# Substitutions in a minibinder against a Thalassolituus PilZ domain-containing protein

Target, a PilZ domain-containing protein from Thalassolituus: MPNDVIDKMAESPKSSNPTQIGSSDDALINDFKIVFKRRDWLCIFHGDQDGQLSWLSTEGLVVTAAKRLPVGCQVWISLRSPYHILHRIPADIVRAEPCKNSFRYSMRFQLEELPEEGRRGARMVLQQLTHSLQH

Starting binder: DQEKTVTIEEAKKLLKEFQKMVDEAWKKGDDDDDNFFIFSVQEDNKGKAKVYFFRRRRKKKKKKKKKK

None of these binders was made or assayed, so all structures and outcomes are predictions.

## Mutant 1: alanine 25 to tyrosine, phenylalanine 36 to leucine

The binder bearing these substitutions was predicted to engage the target about as tightly as the parent sequence, which was retained. Helix position 25 only grazed target His87 with either side chain. On the binder's second strand, Leu36 kept the phenylalanine's contact with target Leu114 but lost the one with Arg88, so some hydrophobic packing survived.

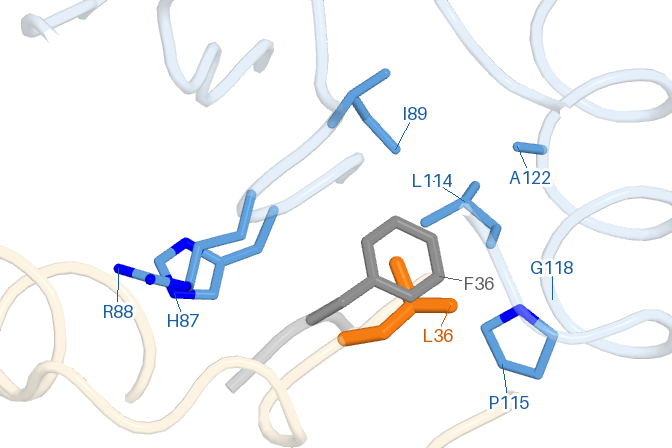
Phenylalanine 36 to leucine near target Arg88 and Leu114, with the old side chain gray, the new one orange and target residues blue. These views use one predicted model apiece and draw its polar contacts as dashes; only those that persist from model to model count as bonds in the text.

## Mutant 2: tryptophan 26 to glutamate, valine 41 to methionine

Following these substitutions, the modelled complex was far more stable, and this mutant became the parent sequence. Helix residue Trp26 had covered a broad target patch including Val35, Lys37, Ser78 and His87. Glu26 gave up much of it and approached the like-charged Asp48, but formed a salt bridge with target Arg80. On the second strand, Met41 kept the valine's backbone hydrogen bond to target Tyr83 and added packing against it. Either substitution could have driven the gain.

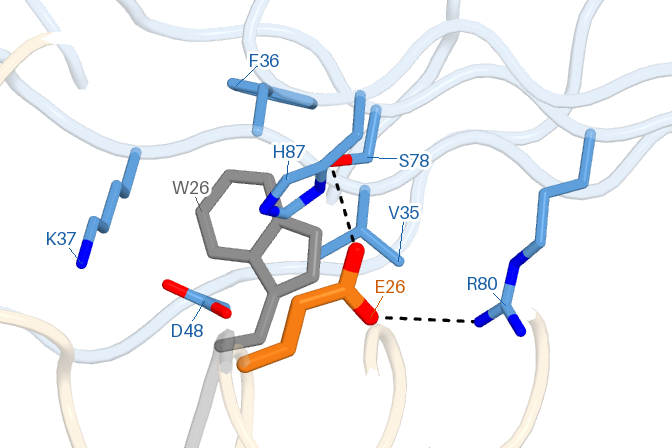
Tryptophan 26 to glutamate, with target Val35, Asp48, Arg80 and His87.

## Mutant 3: glutamine 19 to serine, asparagine 35 to methionine

With both substitutions, the complex was expected to be about as stable as before, and the parent sequence stood. In the helix, Ser19 lost the glutamine's packing on target Ile85 but preserved a backbone hydrogen bond to Arg80. Strand position 35 remained at the fringe of target His87 and Arg88.

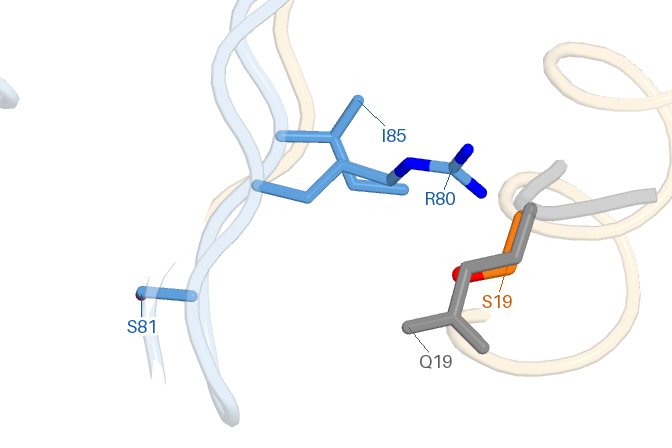
Glutamine 19 to serine, with target Arg80 and Ile85.

## Mutant 4: aspartate 23 to glutamate, isoleucine 38 to serine

This mutant was predicted to bind about as tightly as the parent sequence and was not kept. Binder positions 23 and 26 both lost their salt bridges to target Arg80, and strand residue Ser38 largely gave up the isoleucine's packing on target Leu86, Gly121 and Ala122. Binder Phe36 picked up Leu86 and Ala122, perhaps compensating, though the contacts did not fully explain the tolerance.

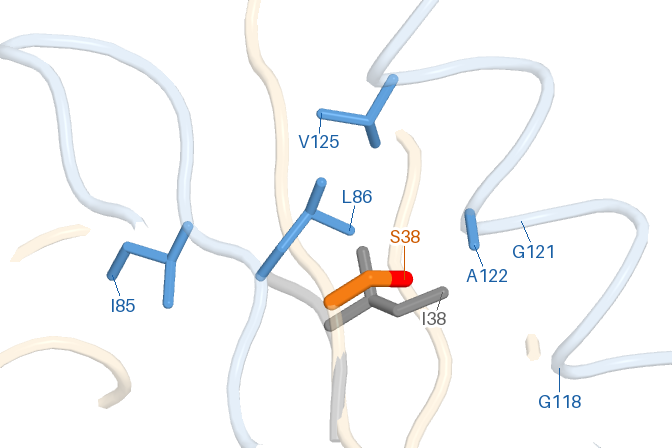
Isoleucine 38 to serine, with target Leu86, Gly121 and Ala122.

## Mutant 5: phenylalanine 37 to isoleucine

After this substitution, the computed complex was more stable, and Ile37 was carried forward. It preserved the backbone hydrogen bond and packing with target His87 while losing the phenylalanine's contact with Ile85. Neighbouring binder Phe36 gained target Ile89. Beta-branched side chains favor strands, so isoleucine may have steadied the binder strand that paired with the target's.

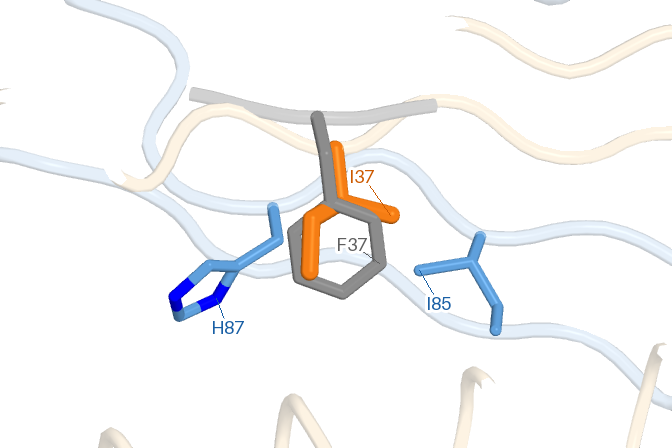
Phenylalanine 37 to isoleucine, with target Ile85 and His87.

## Mutant 6: glutamate 26 to serine, methionine 41 to tyrosine

Given these substitutions, the complex was expected to be far less stable, and both were discarded. Short, neutral Ser26 lost the salt bridge to target Arg80, and binder Val22 stopped packing on that arginine. Tyr41 made the same kinds of contact with target Tyr83 as methionine had. The lost charge pair was the visible cost, but the tyrosine could also have contributed.

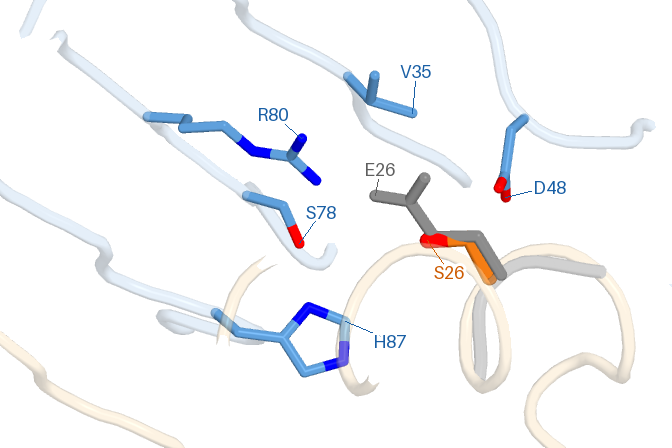
Glutamate 26 to serine, with target Ser78, Arg80 and His87.

## Mutant 7: glutamate 26 to tryptophan, methionine 41 to tyrosine

The binder carrying this pair was predicted to hold the target far less tightly than the parent sequence, and was set aside. Trp26 regained its broad patch and hydrogen-bonded to target Asp48, but the Arg80 salt bridge was gone. Tyr41 again met target Tyr83. More contact evidently did not ensure a better interface, although the shared tyrosine prevented assigning either this loss or the previous one to position 26.

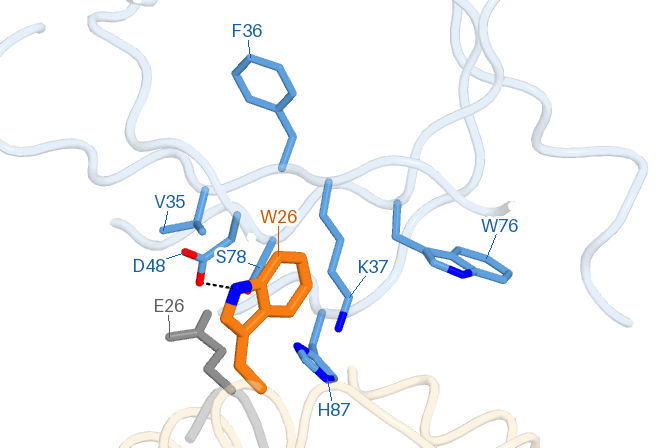
Glutamate 26 to tryptophan, with target Val35, Lys37, Asp48 and Trp76.

## Mutant 8: glutamate 26 to leucine, phenylalanine 39 to methionine

Following these substitutions, the modelled complex was less stable, so the parent sequence remained. Leu26 traded the salt bridge for packing on target Val35, Ser78 and His87. Strand residue Met39 retained the phenylalanine's backbone hydrogen bond and packing with target Ile85. Removing Glu26 had now accompanied a decline with Met41 intact, suggesting a preference for the acid, though Met39 was not tested alone.

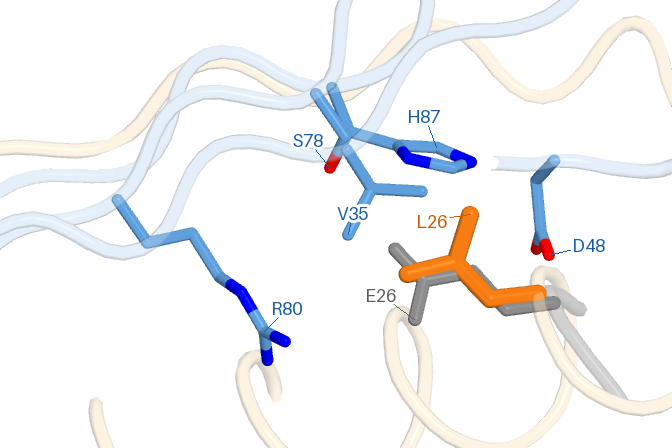
Glutamate 26 to leucine, with target Val35, Ser78, Arg80 and His87.

## Mutant 9: glutamate 43 to methionine, phenylalanine 54 to leucine

With this pair, the complex was expected to be more stable, and the mutant became the parent sequence. Glu43, on the second strand, had only brushed target Tyr83, whereas Met43 packed against it, a plausible fit of a flexible nonpolar chain to an aromatic residue. On the third strand, Leu54 kept the phenylalanine's contact with target Glu117 but lost Gly118. Binder Asp34 also gained a salt bridge to target Arg88. The two substitutions' contributions were not separated.

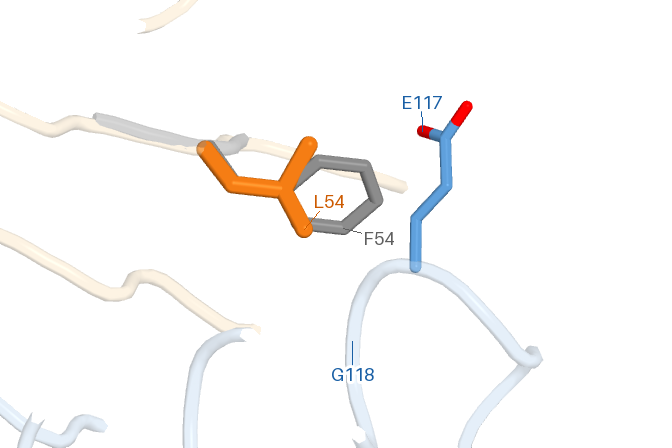
Phenylalanine 54 to leucine, with target Glu117 and Gly118.

## Mutant 10: isoleucine 38 to alanine, leucine 54 to serine

This mutant was predicted to engage the target less tightly than the parent sequence and was dropped. Ile38 had packed on target Leu86 and the helix face from Gly118 to Val125, a surface Ala38 scarcely reached. Ser54 withdrew from target Glu117, and the salt bridges from binder Asp34 and Arg56 disappeared. Since serine at 38 had been tolerated in mutant 4, the cost may have come from position 54 or from shrinking both side chains together.

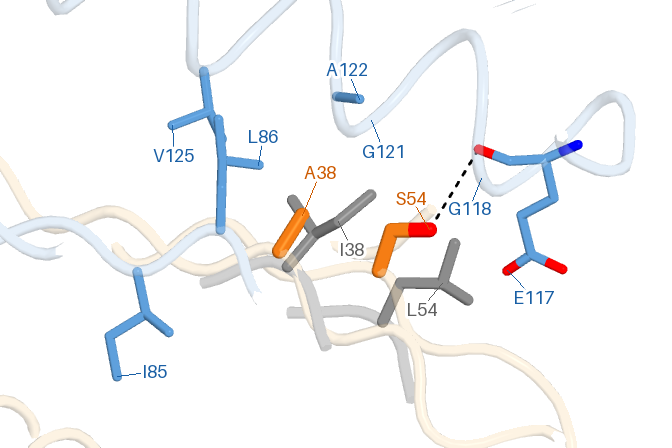
Isoleucine 38 to alanine and leucine 54 to serine, with target Leu86, Glu117, Gly121 and Val125.

## Mutant 11: glutamine 19 to alanine

After this substitution, the computed complex was about equally stable, and the parent sequence was unchanged. Both side chains lay only loosely against target Arg80 and Ile85. Binder Val22 and Glu26 lost their contacts with Arg80 at no clear cost, a caution against treating the Glu26 salt bridge as essential.

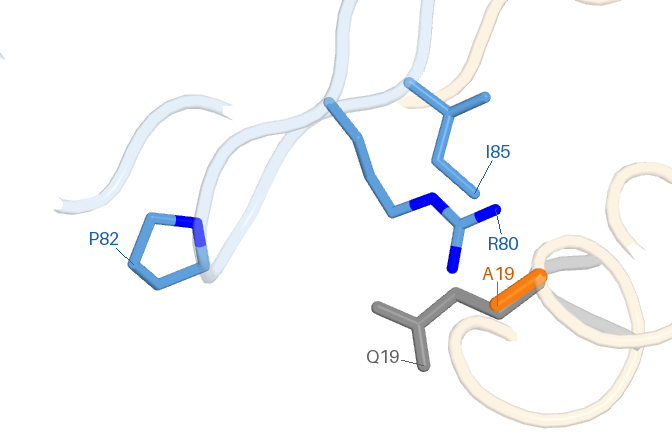
Glutamine 19 to alanine, with target Arg80, Pro82 and Ile85.

## Mutant 12: aspartate 34 to tyrosine

With tyrosine at this loop position, the complex was expected to be more stable, and the substitution was adopted. Tyr34 gave up the aspartate's salt bridge and made only glancing contact with target Arg88. Binder Asp32 gained a hydrogen bond to target His87, while binder Arg58 shifted from target Trp76 and Leu114 onto Arg88, despite their like charges. The tyrosine's own contacts did not explain the gain, which may have reflected loop rearrangement.

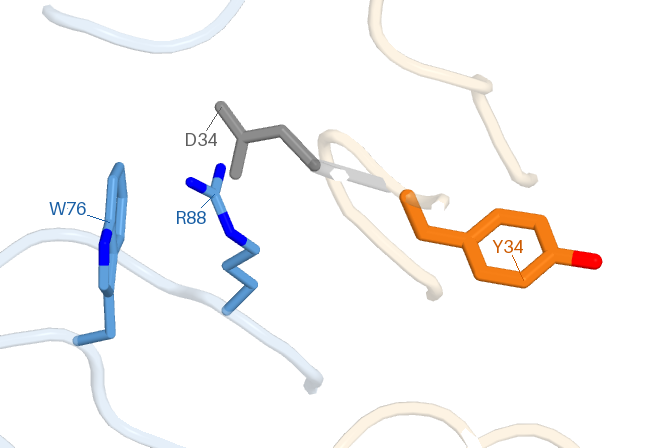
Aspartate 34 to tyrosine, with target Trp76 and Arg88.

## Mutant 13: phenylalanine 36 to serine

The binder bearing Ser36 was predicted to bind less tightly than the parent sequence, which was kept. Phe36 had packed against target Leu114, Pro115 and Gly118, where a loop led into the helix. Serine lost these contacts, probably leaving a nonpolar patch uncovered.

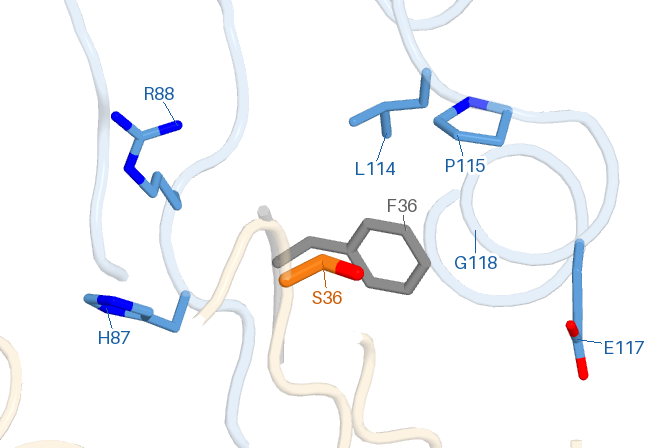
Phenylalanine 36 to serine, with target Leu114, Pro115 and Gly118.

## Mutant 14: glutamine 19 to alanine

Following this substitution, now in the Tyr34 background, the modelled complex was about equally stable, and glutamine stayed. Ala19 lost the backbone hydrogen bond to target Arg80, and binder Leu15 moved from target Tyr83 to Ile85. Position 19 again appeared to contribute little.

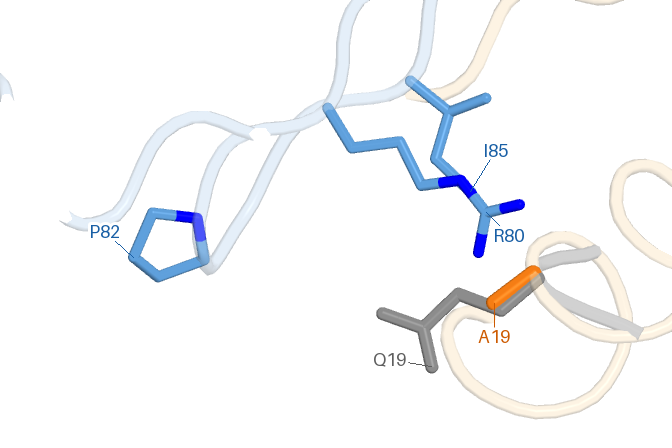
Glutamine 19 to alanine, shown with target Arg80, Pro82 and Ile85.

## Mutant 15: isoleucine 37 to serine, serine 40 to methionine

Given these substitutions, the complex was expected to be far less stable, and neither was kept. Ser37 maintained the backbone hydrogen bond and packing with target His87. On the same strand, Met40 still met target His84 and traded the serine's hydrogen bond to Gln128 for packing on Met124, Val125 and Gln128. Binder Gln19 and Val22 lost contacts with target Arg80. Serine may have weakened the strand, or methionine may have crowded the target helix.

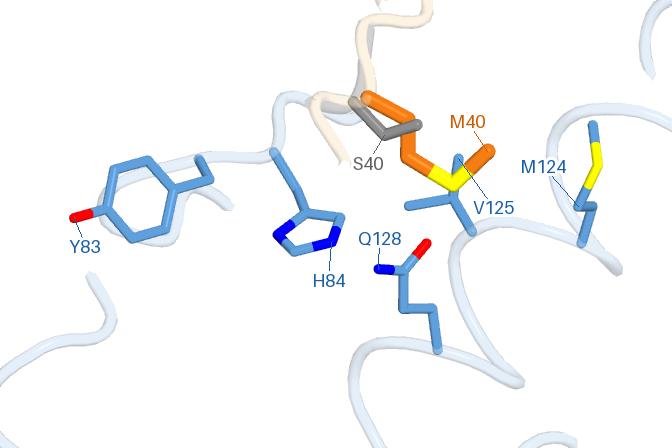
Serine 40 to methionine, with target His84, Met124, Val125 and Gln128.

## Mutant 16: phenylalanine 36 to tryptophan

The binder bearing Trp36 was predicted to engage the target less tightly than the parent sequence and was discarded. It kept the phenylalanine's contacts with target Leu114, Pro115 and Gly118 and added Glu117, while binder Arg58 stopped packing on target Arg88. With serine also unfavorable and leucine tolerated earlier, the site appeared to suit a hydrophobic residue smaller than tryptophan.

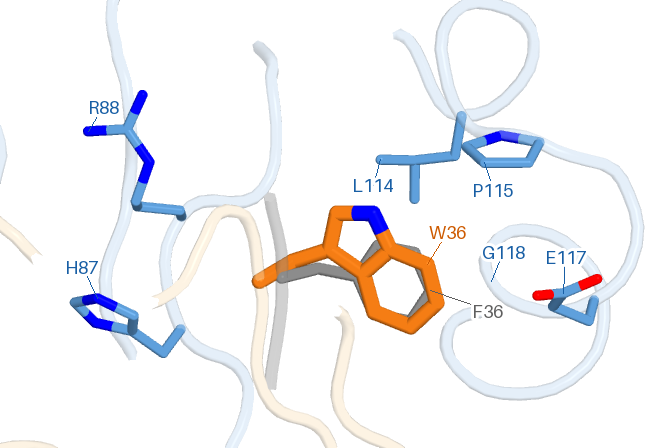
Phenylalanine 36 to tryptophan, with target Leu114, Pro115, Glu117 and Gly118.

## The final binder

Mutant 12 was the best design, predicted to bind far better than the start through a confidently modelled interface. It carried Glu26, Tyr34, Ile37, Met41, Met43 and Leu54.

Final sequence: DQEKTVTIEEAKKLLKEFQKMVDEAEKKGDDDDYNFIIFSMQMDNKGKAKVYFLRRRRKKKKKKKKKK

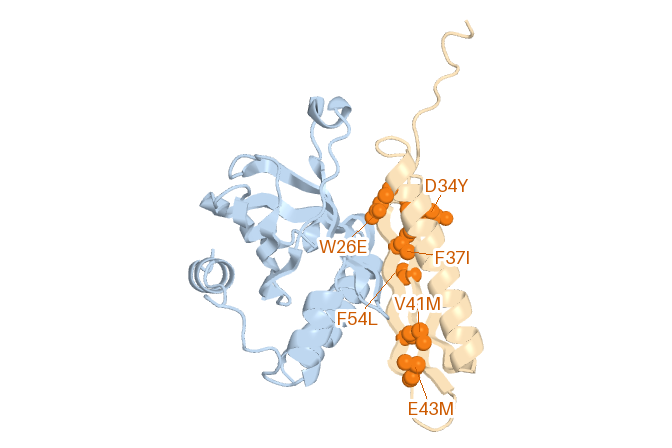
The final complex, with the target pale blue, the binder pale orange and side chains differing from the start as orange spheres.

## What the predictions favored

The favored interface centred on strand pairing, with the backbones of binder residues 37, 39 and 41 hydrogen-bonded to target His87, Ile85 and Tyr83. Isoleucine was preferred to phenylalanine at 37, and methionines at 41 and 43 packed on Tyr83, each arriving in an improved double mutant. Phe36 covered the target's Leu114 and Pro115 patch, while Ile38 and Leu54 met its helix. Binder Asp23 and Glu26 complemented target Arg80, although their salt bridges were sometimes dispensable. Tyrosine was favored over aspartate at 34, and position 19 was permissive.

The predictions argued against serine or tryptophan at 36. On the less certain evidence of paired substitutions, they also disfavored neutral residues at 26, tyrosine at 41, shrinking 38 and 54 together, and combining Ser37 with Met40.